# Substitutions in a nanobody against a Rhodobacterales cupin

An arginine, flanked by hydrophobic side chains on the target's strands, stands out at this binding site. The target is a cupin type-2 domain-containing protein from Rhodobacterales, and the binder is a 121-residue nanobody. All structures and binding effects here are computed and await experimental confirmation.

Target sequence: MSEEISLPMPIGSTEVLLRMDEVEFPPGAVASRHIHPGDGIRFLTSGKLRIVSDHHEEKATPGHAWFETASSPVRAEASPDHPMTSFVRRMVLPTTFSGKPTINILDEDEAKLPRHQITRSHFDEIVHLDGG

Starting nanobody: QVQLQESGGGLVQAGGSLRLSCAASRSSLIIFIVNWYRQPPGMQRELVATIRYGGRTNYADSVKGRFTISRDRARNTVYLQMNSLKPEDTGVYYCNAIAFPRRKIDVYQYWGQGTQVTVSS

Here is the predicted structure of the unmutated complex.
Amino acid sequence: MSEEISLPMPIGSTEVLLRMDEVEFPPGAVASRHIHPGDGIRFLTSGKLRIVSDHHEEKATPGHAWFETASSPVRAEASPDHPMTSFVRRMVLPTTFSGKPTINILDEDEAKLPRHQITRSHFDEIVHLDGG
Amino acid sequence: QVQLQESGGGLVQAGGSLRLSCAASRSSLIIFIVNWYRQPPGMQRELVATIRYGGRTNYADSVKGRFTISRDRARNTVYLQMNSLKPEDTGVYYCNAIAFPRRKIDVYQYWGQGTQVTVSS
């Protein structure tokens, strides 16, 4: 699956950070309600994930893709019935995030809790986009 | 574009072995994850094995210890070695790849046409 993304571009800048990473959840693990500073496509590769936004939820199984917009809050819950739940994630980010995590957990108390999901970053590359 | 071609299927007696191959066409896309799925007769397609970019592997419980997924990067090919085959392993086996271009946000999924594996008693 592919999706064309129209990005908000700063005037006079066409550089963005393209990231490809993988997120892995042990059974029943939860990514607390959070945002990311960039748009991106996710694609479930193993297990089952419940994705909850402010107005709806969806359930992903392997082969399903979903899009998350920058700064839109989501919560993710991995099925307790699978030994592992994982997805790949392709994000476009401000270049200031090079080499840095992007997750921003919105609840201050939940942000202090241990995180059980593992993120493995594989590609993190600054690219020049065509003016558009 | 990535084209995936499975081979190595066929008819085999229970207890036997087969090696499936999934050859990927040359492409500027980075192949990130390769999966083997199977579809038993009259049933839904199910995930059998995964090999990830860094080489980590995962298997369905029903095939653990009998099947091995591996990658030959020089030949751009992923293999599924299937040992101790059982009649319940019968089905069409599909190769699936998740790929992306290095300099664009896109993520693509590709499927092969499938190869039939039949395990007789």
């Amino acid at each position: 699956m592919s999706e064309e993304i129209s990005l908000p571009m700063p005037i006079g800048s066409t550089e963005v950070l393209l990231r490809m990473d993988e997120v892995e959840f042990p059974p029943g693990a939860v990514a607390s309600r959070h945002i990311h500073p960039g748009d991106g496509i996710r694609f479930l590769t193993s297990g089952k994930l419940r994705i909850v936004s402010d107005h709806h939820e969806e359930k992903a199984t392997p082969g399903h893709a979903w899009f998350e917009t920058a700064s839109s809050p989501v919560r993710a819950e991995a099925s307790p019935d699978h030994p592992m739940t994982s997805f790949v994630r392709r994000m476009v980010l401000p270049t200031t995030f090079s080499g840095k995590p992007t997750i921003n957990i919105l609840d201050e108390d939940e942000a202090k809790l241990p995180r059980h999901q593992i993120t493995r970053s594989h590609f993190d590359e600054i690219v020049h986009l065509d003016g558009g | 574009q990535v084209q995936l071609q499975e081979s190595g299927g066929g008819l085999v007696q229970a207890g036997g072995s087969l090696r499936l191959s999934c050859a990927a066409s040359r492409s500027s896309l980075i192949i990130f994850i390769v999966n083997w799925y199977r579809q038993p007769p009259g049933m839904q397609r199910e995930l059998v094995a995964t090999i990830r970019y860094g080489g980590r592997t995962n298997y369905a419980d029903s095939v653990k210890g009998r099947f091995t997924i591996s990658r030959d990067r020089a030949r751009n090919t992923v293999y599924l070695q299937m040992n101790s085959l059982k009649p319940e392993d019968t089905g069409v086996y599909y190769c699936n790849a998740i790929a992306f271009p290095r300099r664009k946000i896109d993520v693509y999924q590709y499927w092969g046409q499938g190869t039939q594996v039949t395990v007789s008693s």

Numbering is sequential along each chain, not by an antibody scheme. Initially, the nanobody's CDR3 hydrogen-bonds through its backbone to that arginine, Arg90, while CDR1 covers the target's Met20, Val88 and Phe123, and CDR2 pairs arginines with its Glu22 and Glu24. Each mutant is compared with its parent, the best design so far.

## Phe32Asp and Val107Asn

This mutant is predicted to bind far less avidly than the parent. In CDR1, Phe32 rests on the target's Met20, Glu22, Val88, His122 and Phe123; in CDR3, Val107 lies against its Arg90. No reliable complex emerges. Burying a carboxylate near Glu22 is plausibly costly, but either substitution could be responsible.

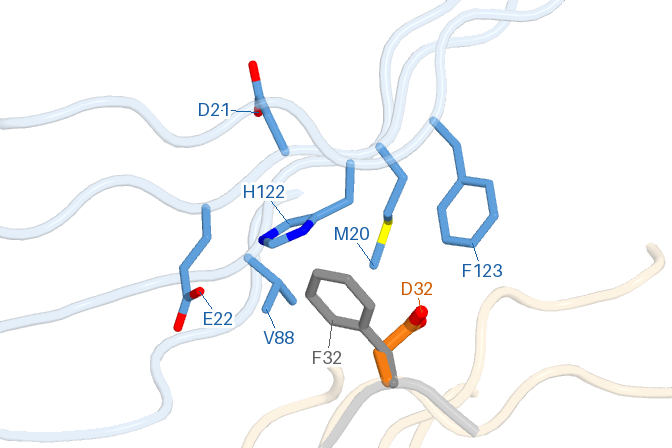
Phe32Asp overlaid on the parent's pose near Met20, Glu22 and Val88, with the old side chain gray, the new one orange and target residues blue. These views use one predicted model apiece and draw its polar contacts as dashes; only those that persist from model to model count as bonds in the text.

## Lys104Leu

Under Lys104Leu, predicted binding is worse. This CDR3 position keeps its backbone hydrogen bond to the target's Arg90, although the nanobody's Phe32 loses contact with Phe123. The local contacts do not explain the decline.

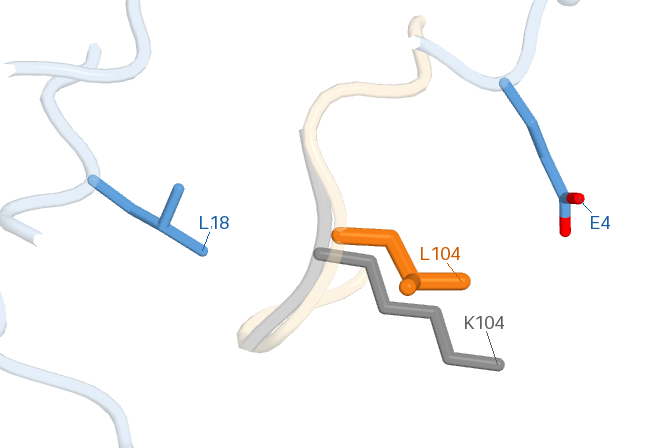
Lys104Leu with target residues Glu4 and Leu18.

## Arg56Asp, Arg103Asn, Val107Gly and Tyr108Asn

This combination brings a large loss in computed affinity. In the parent, CDR2's Arg56 forms a salt bridge with the target's Glu24. In CDR3, Arg103 touches Val127, Val107 touches Arg90, and Tyr108 has no stable partner. The mutant's placement is uncertain. Charge reversal beside Glu24 and a more flexible loop are possible, untested causes.

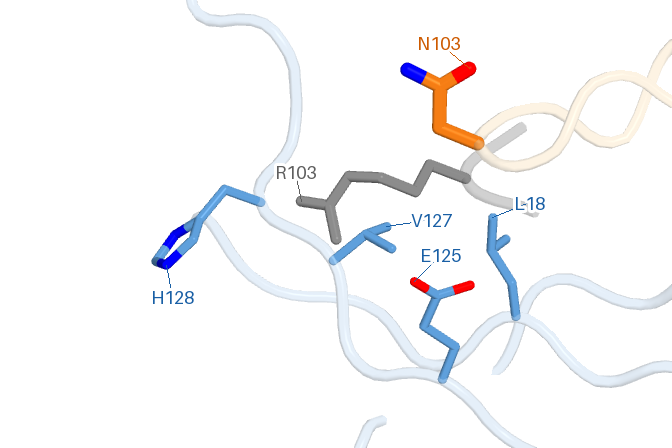
Arg103Asn with target residues Glu125, Val127 and His128.

## Arg103Gln

Arg103Gln is predicted to perform on par with the parent, which is retained. Glutamine preserves the contact with the target's Val127, suggesting that this position does not need a positive charge.

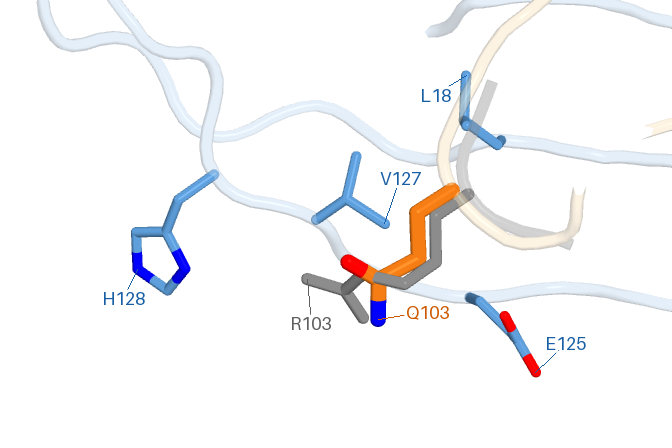
Arg103Gln near the target's Glu125 and Val127.

## Phe100Leu

In the model, Phe100Leu appears to compromise binding severely. The CDR3 phenylalanine lies against the target's Met20, Arg90 and Phe123, whereas leucine yields no dependable pose. Hydrophobicity alone is evidently insufficient here.

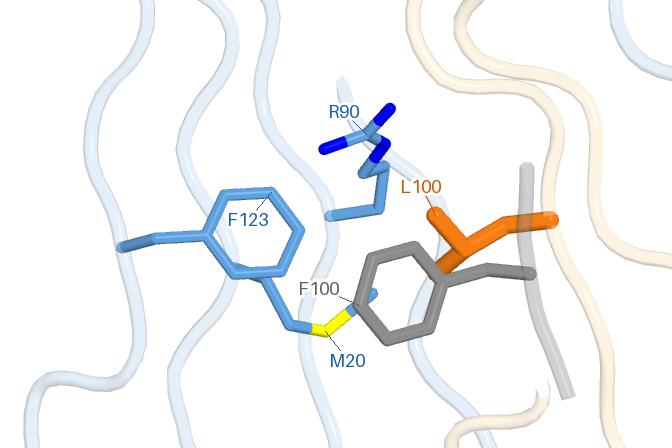
Phe100Leu with target residues Met20, Arg90 and Phe123.

## Gly54Asp and Phe100Thr

This mutant is predicted to bind more avidly than the parent, and replaces it. Thr100 gives up the ring's contacts with the target's Met20 and Phe123 but packs against Arg90 and hydrogen-bonds to it. CDR2 position 54, previously without a steady partner, now touches His122. The nanobody's Ile30 and Tyr53 gain Met20 and Val107 gains Phe43, while Phe32 loses His122 and Phe123. A hydroxyl may suit Arg90 in a way leucine cannot, though neither substitution is isolated.

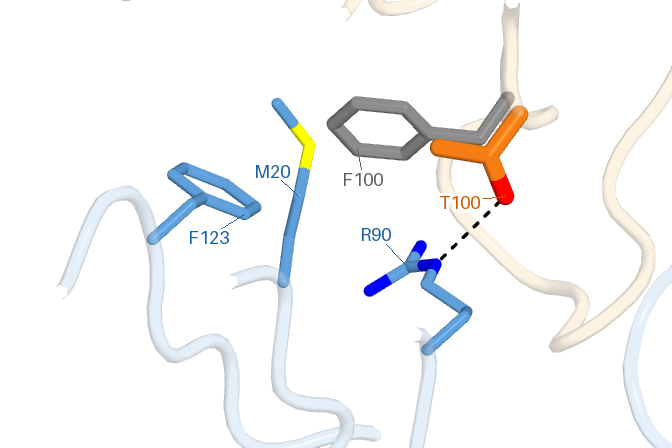
Phe100Thr with target residues Met20, Arg90 and Phe123.

## Ser28Leu and Arg56Tyr

With these substitutions, modelled binding is far worse. CDR1's Ser28 has no consistent contact, but Arg56 now bridges the target's Glu22 and Glu24, despite lying against the like-charged Arg120. No convincing complex forms. Tyrosine cannot supply those salt bridges, making it the likelier cause.

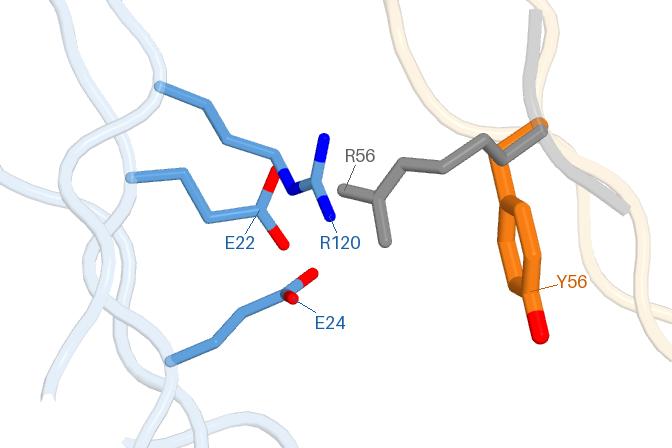
Arg56Tyr overlaid on the parent's pose beside the target's Glu22, Glu24 and Arg120.

## Tyr53Phe

Tyr53Phe gives essentially no change in predicted affinity and is not adopted. Either CDR2 ring sits against the target's Met20 and His122, so the hydroxyl seems dispensable.

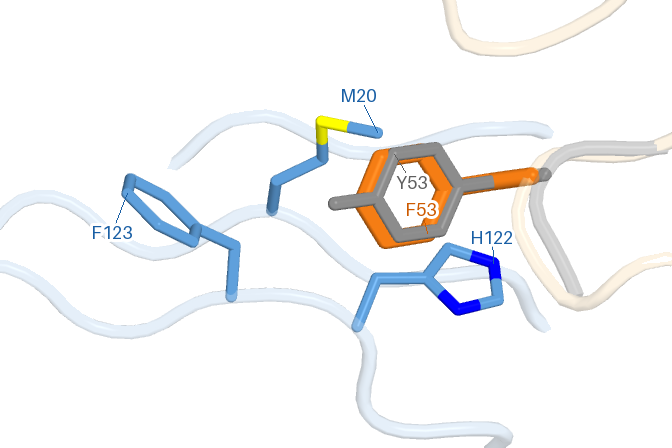
Tyr53Phe with target residues Met20, His122 and Phe123.

## Phe32Leu, Pro101Ser, Asp106Glu and Tyr108Ser

This mutant is predicted to outperform the parent, and all four substitutions carry forward. Leu32 keeps the hydrophobic contacts with the target's Met20 and Val88, and Ser101 keeps the backbone bond to Arg90. Position 106 moves from grazing Ile41 to contacting Ser2, and the previously unengaged position 108 brushes Met1. The nanobody's Thr100 gains Met20, while Ile30 and Tyr53 lose it and Asp54 leaves His122. CDR3's approach to the target's N-terminus may help, but no single substitution can be credited.

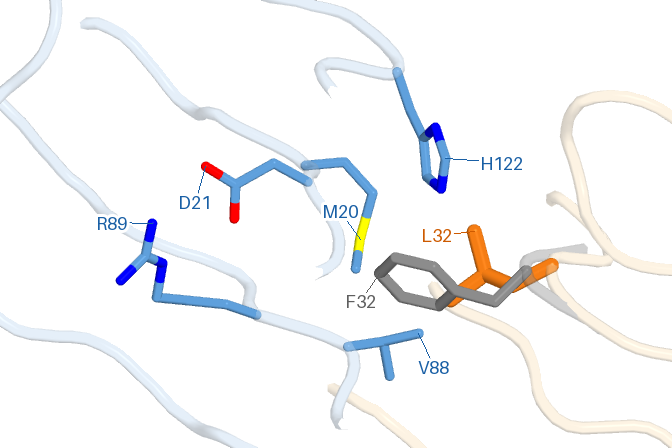
Phe32Leu near the target's Met20, Val88 and His122.

## Gln109Asn

Gln109Asn appears to boost computed binding, and this mutant becomes the parent. The shorter CDR3 amide retains contact with the target's Phe43, and its backbone now hydrogen-bonds to that of Glu3. The nanobody's Ile105 also gains a backbone bond with Leu7 and packs against Leu7 and Met9. Removing one methylene probably lets CDR3 align, strand-like, with the target's N-terminal segment.

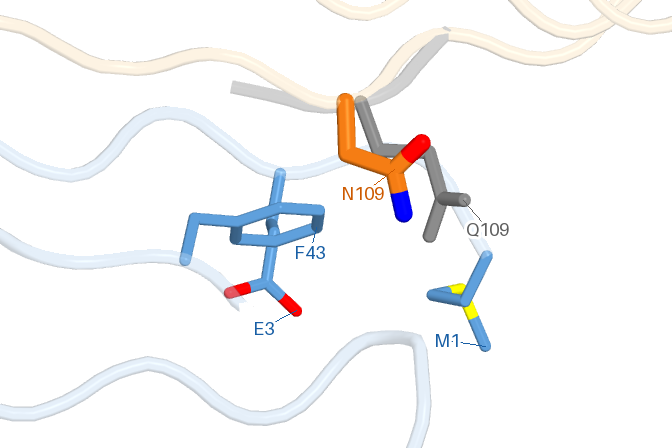
Gln109Asn with target residues Met1, Glu3 and Phe43.

## Ile30Phe

The Ile30Phe mutant is expected to bind much less avidly than the parent. CDR1's Ile30 leans on the target's Phe123, and the mutant has no well-defined pose. Although two rings could stack in principle, this space may accommodate only the smaller side chain.

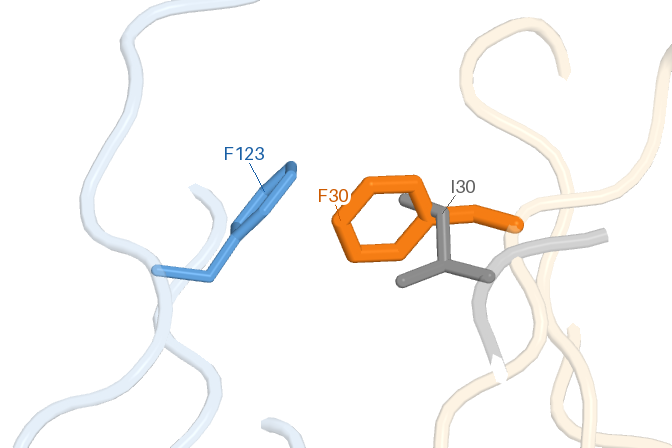
Ile30Phe beside the target's Phe123.

## Ile98Lys

Under Ile98Lys, predicted binding is much weaker. Ile98, at the base of CDR3, covers the target's Phe43 and Thr45. With lysine, the nanobody cannot be placed reliably, probably because a charge would be buried without an acidic partner.

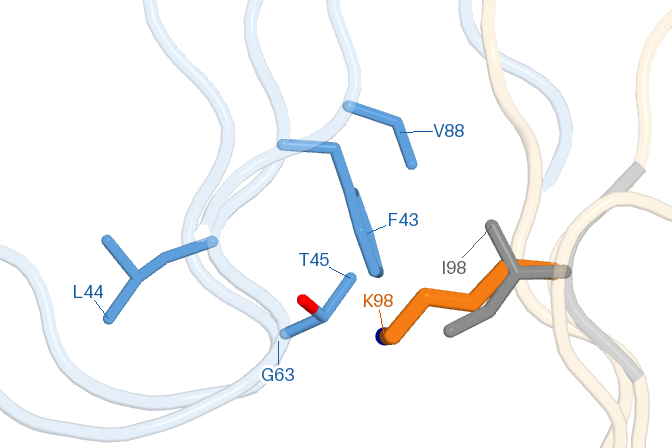
Ile98Lys overlaid on the parent's pose near the target's Phe43, Thr45 and Val88.

## Ile105Leu and Val107Tyr

This pair produces a large drop in modelled affinity. Ile105 contacts the target's Leu7, Met9 and Val92, and Val107 contacts Ile41 and Phe43; their backbones bond to Leu7 and Ile5, respectively. No credible complex remains. Both original residues are β-branched and favor extended backbone, so lost branching or tyrosine's bulk could be responsible.

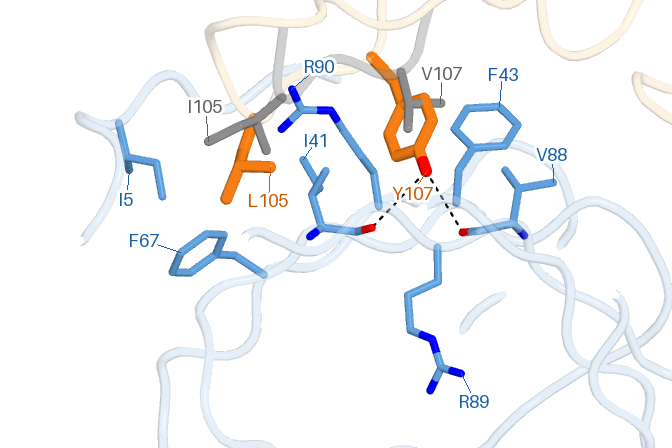
Ile105Leu and Val107Tyr near the target's Ile5, Ile41, Phe43 and Arg90.

## Ile105Pro

Ile105Pro performs far worse than the parent in the prediction. Isoleucine supplies both hydrophobic packing and a backbone bond to the target's Leu7, and without it the pose is unresolved. Proline lacks an amide hydrogen and restricts the backbone, which probably disrupts strand pairing.

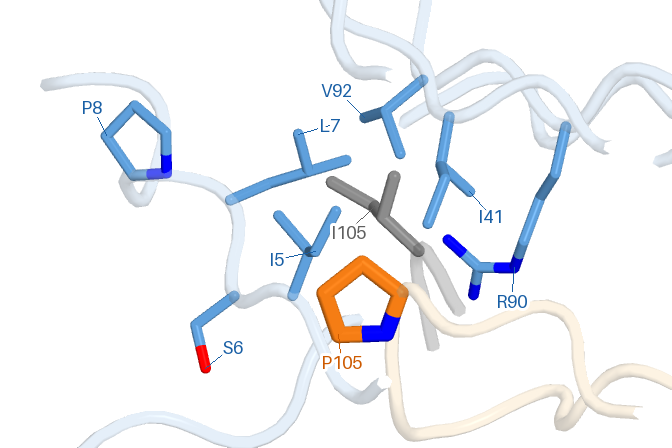
Ile105Pro near the target's Ile5, Leu7 and Val92.

## Leu32Tyr and Ser108Thr

These substitutions appear to weaken predicted binding greatly. Tyr32 keeps the target's Met20 and Val88, adding His122 and a hydrogen bond to the Arg89 backbone. Thr108 trades serine's contact with Glu4 for a glancing one with Ser2. The nanobody's Ile30 and Tyr53 regain Met20 and Thr100 packs against Arg90, but Tyr53 loses Phe123, and Ile105 loses Met9 and its bond to Leu7. Loosened N-terminal pairing may outweigh the gains, and either substitution could cause it.

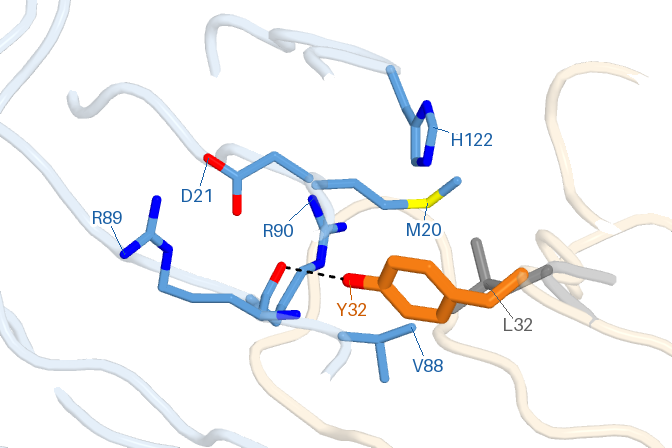
Leu32Tyr near the target's Met20, Val88, Arg89 and His122.

## Asp54Thr, Arg56Pro, Ile105Arg and Asn109Thr

This mutant is expected to bind far less avidly than the parent. Asp54 only skims the target's Arg120, but Arg56 bridges Glu22 and Glu24, and Ile105 and Asn109 pair with Leu7 and Glu3. No trustworthy pose results. Removing salt bridges and introducing charge among hydrophobic residues may both contribute.

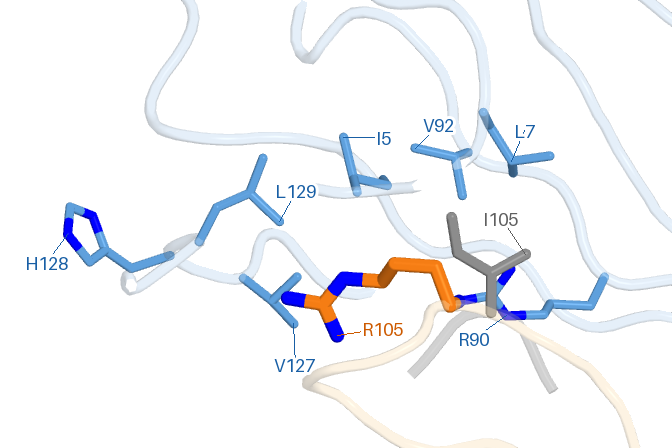
Ile105Arg near the target's Leu7, Arg90 and Val92.

## Glu106Asp

Under Glu106Asp, computed binding is worse. Glu106 lies near the target's like-charged Glu4, while the shorter aspartate makes only marginal contact with Glu4, Ile41 and Arg90. The nanobody's Tyr110 loses its hydrogen bond and packing with Glu4. Glutamate's length may let its charge sit where it leaves that interaction intact.

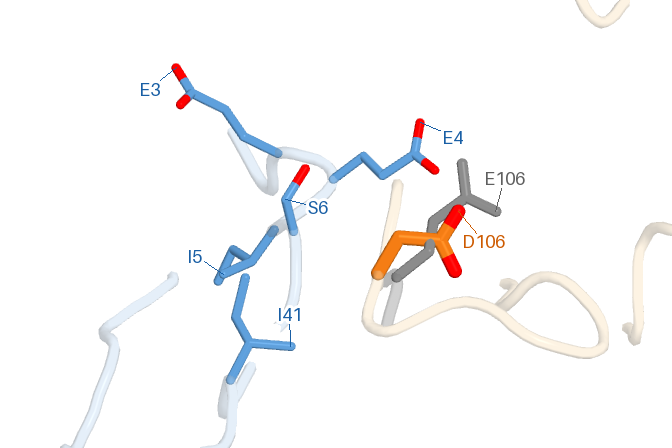
Glu106Asp near the target's Glu4, Ile5 and Ile41.

## The resulting design and the target's preferences

The best design is the Gln109Asn mutant, which also carries Phe32Leu, Gly54Asp, Phe100Thr, Pro101Ser, Asp106Glu and Tyr108Ser. It is predicted to bind far better than the starting nanobody, with a confidently modelled interface.

Final nanobody: QVQLQESGGGLVQAGGSLRLSCAASRSSLIILIVNWYRQPPGMQRELVATIRYDGRTNYADSVKGRFTISRDRARNTVYLQMNSLKPEDTGVYYCNAIATSRRKIEVSNYWGQGTQVTVSS

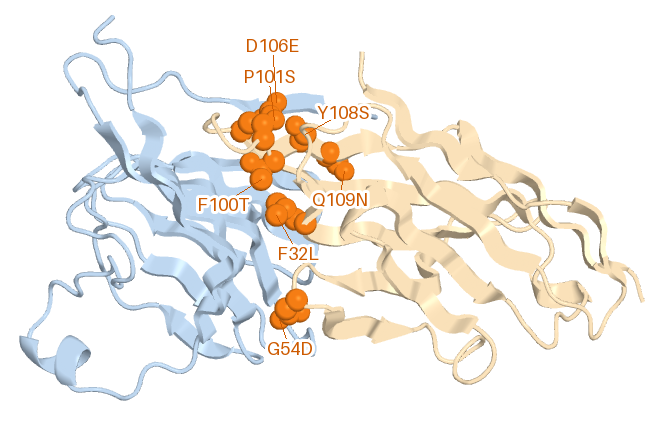
The final complex, with the target pale blue, the nanobody pale orange and side chains that differ from the start as orange spheres.

The predictions favor a CDR3 that pairs with the target's N-terminal segment through the backbones of Ile105, Val107 and Asn109, with compact hydrophobic side chains at 105 and 107. The target's Arg90 takes hydrogen bonds from the nanobody's Thr100 and from the backbone at 101, 102 and 104, while Arg102 forms a salt bridge with the target's Glu125.

Aliphatic residues at nanobody positions 30, 32 and 98 cover the target's Phe123, Met20, Val88 and Phe43, and arginines at 52 and 56 complement its Glu22 and Glu24. Position 53 accepts either tyrosine or phenylalanine, and 103 tolerates glutamine in the starting design.

In the nanobody, the predictions disfavor phenylalanine at 30, lysine at 98, leucine at 100 or 104, proline at 105 and aspartate at 106. Replacing Arg56 or Val107 also fares poorly, though only combinations test this. Extra contacts are not expected to help if they come at the cost of the N-terminal pairing.